# Replacements in an antibody Fv against a GGDEF domain-containing protein

The target is the GGDEF domain-containing protein from *Pectobacterium aroidearum*: MAIIDIDLFKNINDQYGHLAGDAVLKELAVLMRMSLRQEDLVARLGGEEFIILLKDISYQTAMMTIERIRKAIEQHTLEYDRQTLHFTISAGIAAYRSDLASVEDWIQLADANLYAAKRQGRNCVK

The starting Fv, with VH and VL each numbered sequentially from its first residue: VH: EVQLVQSGAEVKKPGSSVKVSCKASGYNVAEYALHWVRQAPGQSLEWIGYINPSQDRIDYNQKFKNRATLTVDNPTNTAYMELSSLRSEDTAFYYCVNHINLPDYWGQGTLVTVSS VL: DIQLTQSPSTLSASVGDRVTITCRASESISEGRINFLTWFQQKPGKAPKLLMYAASNRASGVPSRFSGSGSGTEFTLTISSLQPDDFATYYCQQDIDDRLSFGQGTKVEVK

Modelled complex:
Amino acid sequence: MAIIDIDLFKNINDQYGHLAGDAVLKELAVLMRMSLRQEDLVARLGGEEFIILLKDISYQTAMMTIERIRKAIEQHTLEYDRQTLHFTISAGIAAYRSDLASVEDWIQLADANLYAAKRQGRNCVK
Amino acid sequence: EVQLVQSGAEVKKPGSSVKVSCKASGYNVAEYALHWVRQAPGQSLEWIGYINPSQDRIDYNQKFKNRATLTVDNPTNTAYMELSSLRSEDTAFYYCVNHINLPDYWGQGTLVTVSS
Amino acid sequence: DIQLTQSPSTLSASVGDRVTITCRASESISEGRINFLTWFQQKPGKAPKLLMYAASNRASGVPSRFSGSGSGTEFTLTISSLQPDDFATYYCQQDIDDRLSFGQGTKVEVK
């Protein structure tokens, strides 16, 4: 699984307003869906957070997939209210392991890697 | 295992400079952010700045921006903090702190004493 | 820059007591579900030791009597049953913007 979070989303809302933040969320969802297979699951986990479940692939392929999404977003320009918006994402990835006690423990592993990505300068996948 | 080993204690006169080293082992210092903090005796911790060579970023606490210089020497896997124009208020323990995948690693600290 | 204020500044307690330390940030240090608050323990003459990260997660080797909670601007560190090894100074730290801030510290001392 991967947990994806928009970098500095509060700053976007503060500088451009909540409607601009909503536009960023919608654009992110579109960009992620375009980069994923039909069988891959995308869900909104929170205000600026998304979870992606990549089925039946290796950890290495999952990293490449999420990195492709990150690059697409980094290179993307969003037009909103006659302004050009740029944003990035950070992501944390955790492979399923049979020794995980729960889905919550699996989410916690991905969260730890997302936290590491944010602390290492954002705009990266860990 | 990750370790940060700092240079030894230094005694300096006001107006001089000090350069504290932080040698990393167990990881490549150029790949991760490294912070420098200090603690004057009996006081709280104070952030000096950070260097992240992998993202080509350096930033400083405004208080130190004109006096502190952070560098990394990749061949020796060693980071440096140089503080110039020393004053008595700069007497403190100086620490390098790594933000690798948790836990954070701290150097053992370097006491810099500034006295005439 | 983000200011962190700890309370109390000093706390007198006995072994077995429940201890609660509060850290307040001048603005939110949360991004999504992530709380960018770290707790450190420091004993005299030693470097600070990582205790809690992301507000509520114990660092490796930290006893389960330590717990953390909070989000946004208000965070707490709790020691459920104080042990002799826990008499120390505790600091909170934030790193939401890569510019570290530290609380002024809370000294937990023998009653």

Every structure below, and every gain, loss or tie in affinity, was computed rather than measured, so whether any of these designs really binds is unknown.

## VH Arg57Lys

Arg57 sits in CDR-H2, where its side chain hydrogen bonded to the backbone of the target's Gly121. The replacement kept the positive charge but changed the group that carries it.

With Arg57Lys made, this binder's predicted affinity was preserved, and the starting design remained the current lead.

Lys57 made no steady contact with the target. The likely reading is that the lost hydrogen bond was worth little here, since giving it up cost nothing noticeable in the prediction.

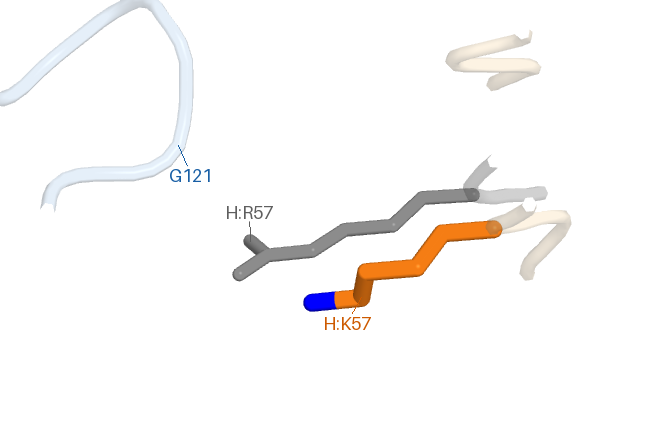
VH Arg57Lys in close-up with the target's Gly121, showing the old side chain in gray, the new one in orange and the target in blue. Dashes in these pictures mark polar contacts in a single prediction; only those that persist from model to model count as bonds in the text.

## VH Leu102Ile with VL Asp95Glu

This candidate carried two replacements. Leu102, in CDR-H3, rested against the target's Tyr115. Asp95, in CDR-L3, formed a salt bridge with the target's Arg119. Both changes were conservative: one greasy side chain for another of the same size, and one acid for a slightly longer one.

Edited by both, the binder was predicted to bind the target just as strongly. The current lead stayed as it was.

Ile102 still touched Tyr115. Glu95 kept the salt bridge with Arg119, lay against that residue as well, and added a hydrogen bond to Tyr115. The tie probably reflects chemistry that was conserved at both positions, though the pair was never split, so a small gain at one could hide a small loss at the other.

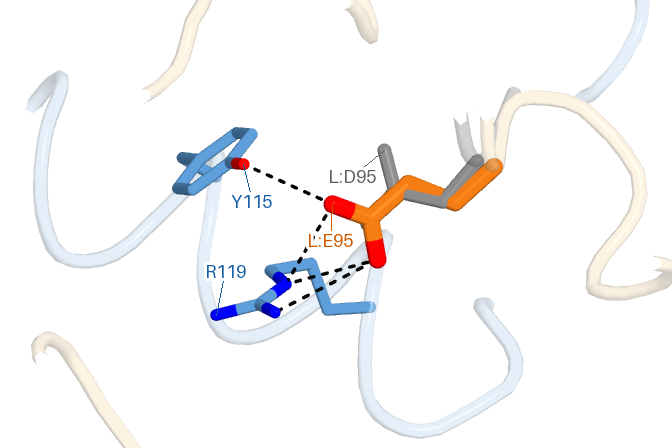
VL Asp95Glu in close-up with the target's Tyr115 and Arg119.

## VL Ala54Phe

Ala54 is in CDR-L2, its small side chain set against the target's Tyr115. Phenylalanine put a large aromatic ring in place of a single methyl group.

Predicted affinity following Ala54Phe turned out far lower, and the replacement was dropped.

The model could not settle on a reliable placement for this candidate, so no new contacts can be read from it. An aromatic ring might have been expected to suit a tyrosine, but the likelier story is bulk: there may be no room for a side chain this size where alanine already sits close to the target.

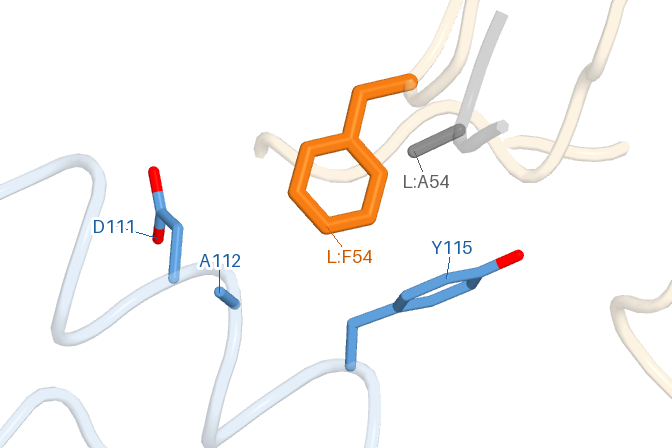
VL Ala54Phe in close-up with the target's Asp111, Ala112 and Tyr115.

## VL Tyr53Val with VL Ala54Val

Here two neighbors changed together. Tyr53, a framework residue, and Ala54, in CDR-L2, both rested against the target's Tyr115. The first replacement removed an aromatic ring, while the second added a little bulk.

The candidate matched the current lead in predicted affinity, so nothing was carried forward.

Val53 lost its steady contact with the target, whereas Val54 kept touching Tyr115. Elsewhere, VL Asp95 gained a hydrogen bond to Tyr115. Valine is much smaller than phenylalanine, which may be why position 54 accepted it. Because position 53 was trimmed at the same time, it remains open whether Val54 would do as well beside the original tyrosine.

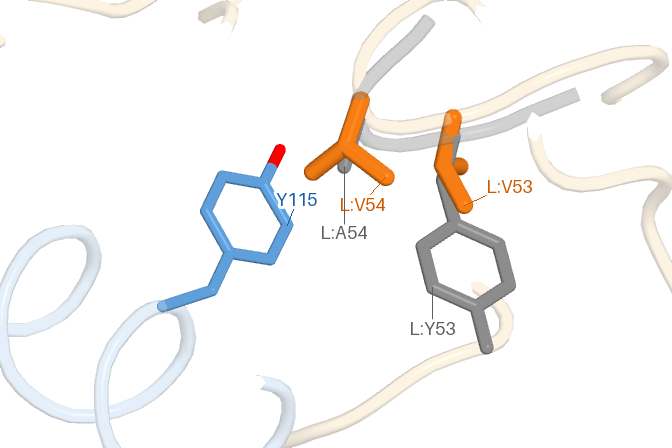
VL Tyr53Val and Ala54Val in close-up with the target's Tyr115.

## VH Tyr32His

Tyr32, in CDR-H1, lay against the target's Gln120. Histidine is smaller but still aromatic, and it can hydrogen bond.

Where Tyr32His was made, the binder's predicted affinity was again preserved, and the current lead did not change.

His32 exchanged the tyrosine's contact for a hydrogen bond to the same Gln120. Glutamine is polar yet has a short greasy stretch, so it can plausibly accommodate either kind of partner, and one interaction seems to have paid for the other.

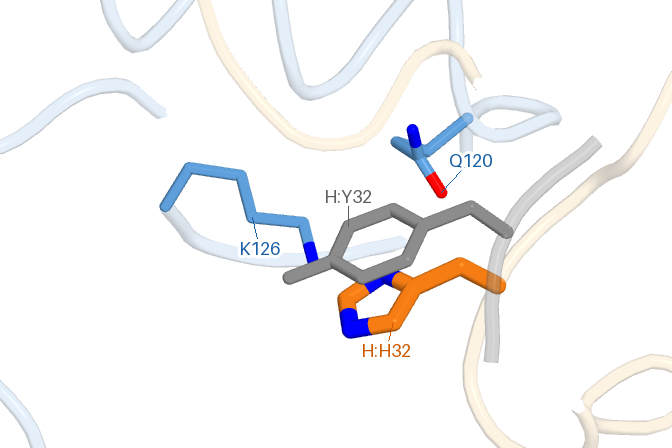
VH Tyr32His in close-up with the target's Gln120 and Lys126.

## VH Ala33Met

Ala33 is the next residue along CDR-H1. It met the target's Gln120 only through its backbone, which hydrogen bonded to that residue. Methionine offered a long, flexible, greasy side chain at the same spot.

Edited by Ala33Met, the binder was predicted to bind the target more strongly. The replacement was kept, and the candidate became the current lead.

Met33 retained the backbone hydrogen bond to Gln120 and now also laid its side chain against that residue. The gain most likely comes from this added contact, made without giving up the existing one.

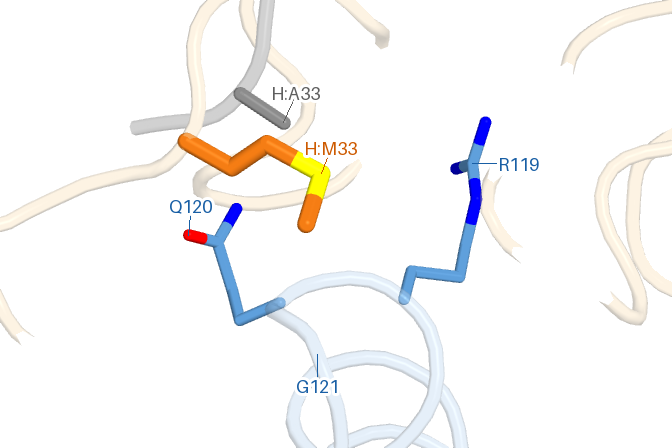
VH Ala33Met in close-up with the target's Arg119, Gln120 and Gly121.

## VH Pro53Ala

Pro53, in CDR-H2, had no steady contact with the target. It does, however, sit directly beside Asn52, whose side chain hydrogen bonded to the backbone of the target's Gln120.

Predicted affinity following Pro53Ala turned out lower, and Pro53 was retained.

Ala53 did not touch the target either, but the Asn52 hydrogen bond disappeared. Alanine leaves the backbone freer than proline does, so the loop may have held Asn52 less well. On the other chain, VL Glu31 lost its hydrogen bond to the backbone of the target's Leu8 and moved away from the like-charged Asp7. The contacts do not explain how a change in VH reached that far.

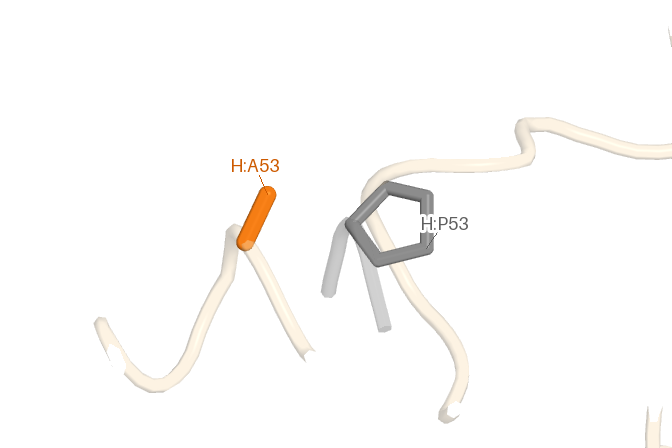
VH Pro53Ala in close-up, with no target residue close enough to be drawn.

## VL Thr38Ser with VL Ile96Lys

Thr38, in CDR-L1, had only marginal contact with the target's Tyr115 and Arg119. Ile96, in CDR-L3, hydrogen bonded through its backbone to the target's Arg122. The first replacement was a slight trim; the second swapped a greasy side chain for a positively charged one.

The candidate underperformed the current lead in predicted affinity, so both replacements were dropped.

The listed contacts hardly changed: Ser38 stayed marginal, and Lys96 kept its backbone hydrogen bond to Arg122. They therefore do not account for the loss. One possible cause is repulsion between the new lysine and the positively charged Arg122, but neither replacement was tried alone.

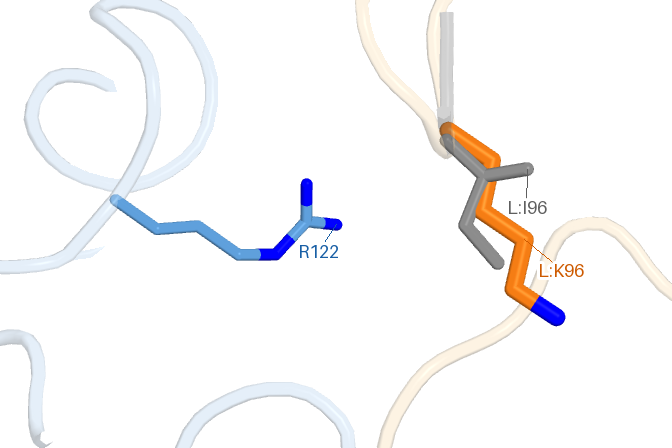
VL Ile96Lys in close-up with the target's Arg122.

## VL Arg33Tyr with VL Thr38Met

Arg33, in CDR-L1, formed salt bridges with the target's Glu49 and Asp111 and also lay against Glu49. Tyrosine carries no charge to replace them. Alongside it, the marginally placed Thr38 became the bulkier methionine.

With both made, the binder's predicted affinity slipped a long way. The current lead was unchanged.

No trustworthy pose came out of the model, so the new contacts are unknown. Losing the positive charge opposite two acids is the most natural suspect, although Thr38Met may have contributed.

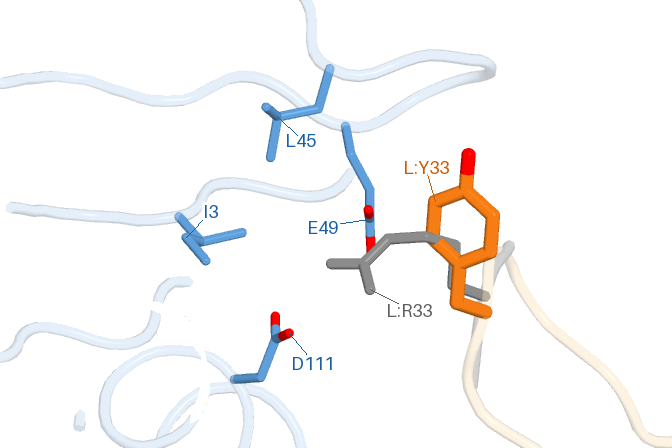
VL Arg33Tyr in close-up with the target's Ile3, Leu45, Glu49 and Asp111.

## VH Gln55Trp with VH Asn98His

Gln55, in CDR-H2, rested against the target's Gly121 and hydrogen bonded through its side chain to the backbone of Arg122. Asn98, in CDR-H3, only just reached the target's Gln120. Tryptophan brought far more bulk to the first position, and histidine a ring to the second.

Edited by this pair, the binder was predicted to bind the target far less strongly, and neither replacement was carried forward.

The model again gave no dependable placement. Tryptophan may be too large for the spot and cannot easily stand in for glutamine's polar group, but the share owed to Asn98His cannot be separated out.

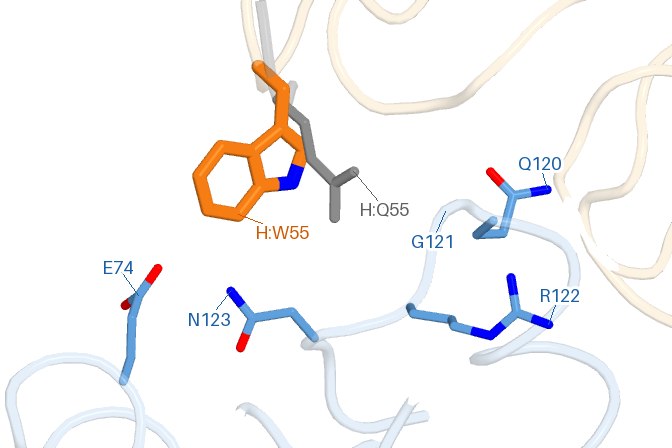
VH Gln55Trp in close-up, laid onto the earlier design's pose, with the target's Glu74, Gln120, Gly121, Arg122 and Asn123.

## VL Gly32Pro

Gly32, in CDR-L1, hydrogen bonded through its backbone to the target's Glu48. The replacement took the most flexible residue to the most rigid.

Predicted affinity following Gly32Pro turned out far lower, and Gly32 stayed.

Pro32 lost the bond to Glu48 and had only a slight contact with Glu49. In VH, Met33 now lay against the target's Gly121 instead of Gln120, and the Asn52 side chain bonded to the backbone of Gly121 rather than that of Gln120. Proline's stiffness probably does not suit this stretch of CDR-L1, which meets the target through its backbone.

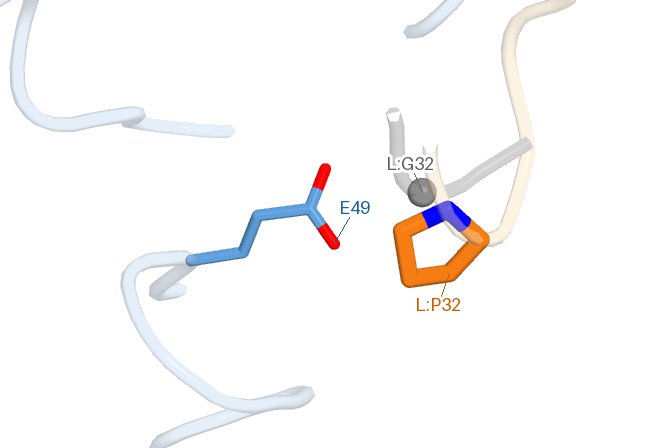
VL Gly32Pro in close-up, with the old binder laid onto the new pose and the target's Glu49 drawn.

## VL Phe36Asn

Phe36, also in CDR-L1, set its ring against the target's Tyr115 and Lys118. Asparagine is smaller, polar and not aromatic.

The candidate underperformed the current lead in predicted affinity, and Phe36 was kept.

Asn36 kept only a faint contact with Tyr115, and the whole pose shifted. VH Met33 and Asn52 moved their contacts from Gln120 to Gly121, as they had with Gly32Pro. A small polar side chain likely could not replace the broad greasy surface that the ring offered to Tyr115.

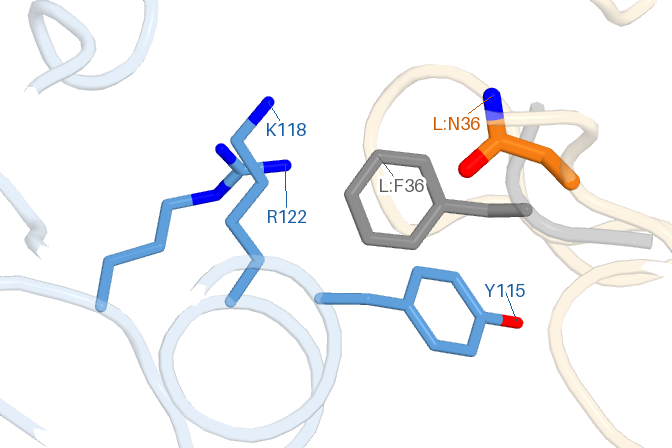
VL Phe36Asn in close-up with the target's Tyr115, Lys118 and Arg122.

## VL Asp98Leu

Asp98, in CDR-L3, formed a salt bridge with the target's Arg122. Leucine gave up that charge for a greasy side chain.

Where Asp98Leu was made, the binder's predicted affinity climbed. The replacement joined Ala33Met in the new current lead.

Leu98 lay against the target's Arg119 and Gly121. VH Arg57 lost its hydrogen bond to the backbone of Gly121, a loss that had also looked harmless with Arg57Lys. The new greasy contact was probably worth more than the salt bridge it replaced, perhaps because that bridge was partly exposed to water.

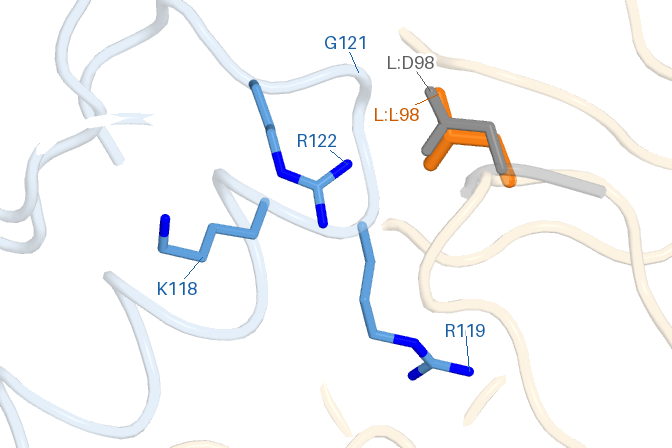
VL Asp98Leu in close-up with the target's Lys118, Arg119, Gly121 and Arg122.

## VH Ile100Val with VL Ile34Leu

Ile100, in CDR-H3, had only a glancing contact with the target's Ala116 and Gln120. Ile34, in CDR-L1, rested against Leu114, Tyr115 and Lys118. Both replacements stayed greasy: one slightly smaller, the other the same size but differently branched.

Edited by both, the binder was predicted to bind the target more strongly, and the pair was carried forward.

Val100 sat firmly against Ala116 and Gln120, while Leu34 kept Leu114 and Tyr115 but let go of Lys118. Around Gln120, VH Glu31 gained a backbone hydrogen bond, and the side chains of Asn52 and Ser54 gained hydrogen bonds; Tyr32 and the backbone of His99 lost their contacts there. A closer fit around Gln120 is a reasonable inference, but the two replacements cannot be credited separately.

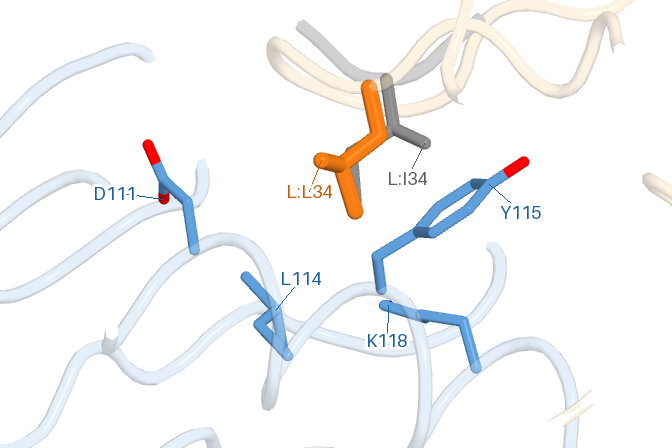
VL Ile34Leu in close-up with the target's Asp111, Leu114, Tyr115 and Lys118.

## The best design

This last candidate was the best overall, with a predicted affinity far above the starting design's. It carries VH Ala33Met and Ile100Val, and VL Ile34Leu and Asp98Leu.

The final Fv: VH: EVQLVQSGAEVKKPGSSVKVSCKASGYNVAEYMLHWVRQAPGQSLEWIGYINPSQDRIDYNQKFKNRATLTVDNPTNTAYMELSSLRSEDTAFYYCVNHVNLPDYWGQGTLVTVSS VL: DIQLTQSPSTLSASVGDRVTITCRASESISEGRLNFLTWFQQKPGKAPKLLMYAASNRASGVPSRFSGSGSGTEFTLTISSLQPDDFATYYCQQDIDLRLSFGQGTKVEVK

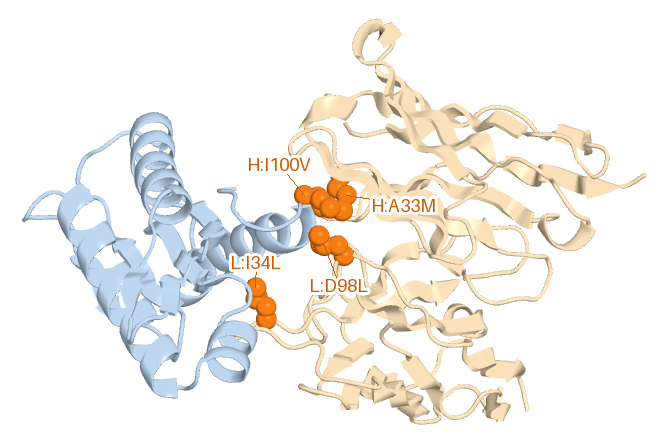
The whole final complex, with the target in pale blue, the binder in pale orange and the side chains that differ from the start as orange spheres.

## What this target wants from a binder

The predictions favor greasy side chains around the target's Gln120 and Gly121. At VH 33, a long one such as methionine was favored over alanine. At VL 98, leucine was favored over an acid, even at the cost of a salt bridge. Valine at VH 100 and leucine at VL 34 also look favorable, but only as a pair.

Charge appears to matter most in two places. VL Arg33 faces Glu49 and Asp111, and losing its positive charge coincided with a large predicted drop, though in a double change. VL position 95 faces Arg119 and should stay acidic; aspartate and glutamate both seem to serve.

Against Tyr115, the predictions favor an aromatic residue at VL 36 and a small one at VL 54, where phenylalanine was strongly disfavored. VL Gly32 and VH Pro53 are best left alone, probably for the sake of backbone shape. Tryptophan at VH 55 and lysine at VL 96 are poor bets, with the caveat that each was tried alongside another replacement. VH 32 and VH 57 look more forgiving, so they are reasonable places to make changes for other reasons.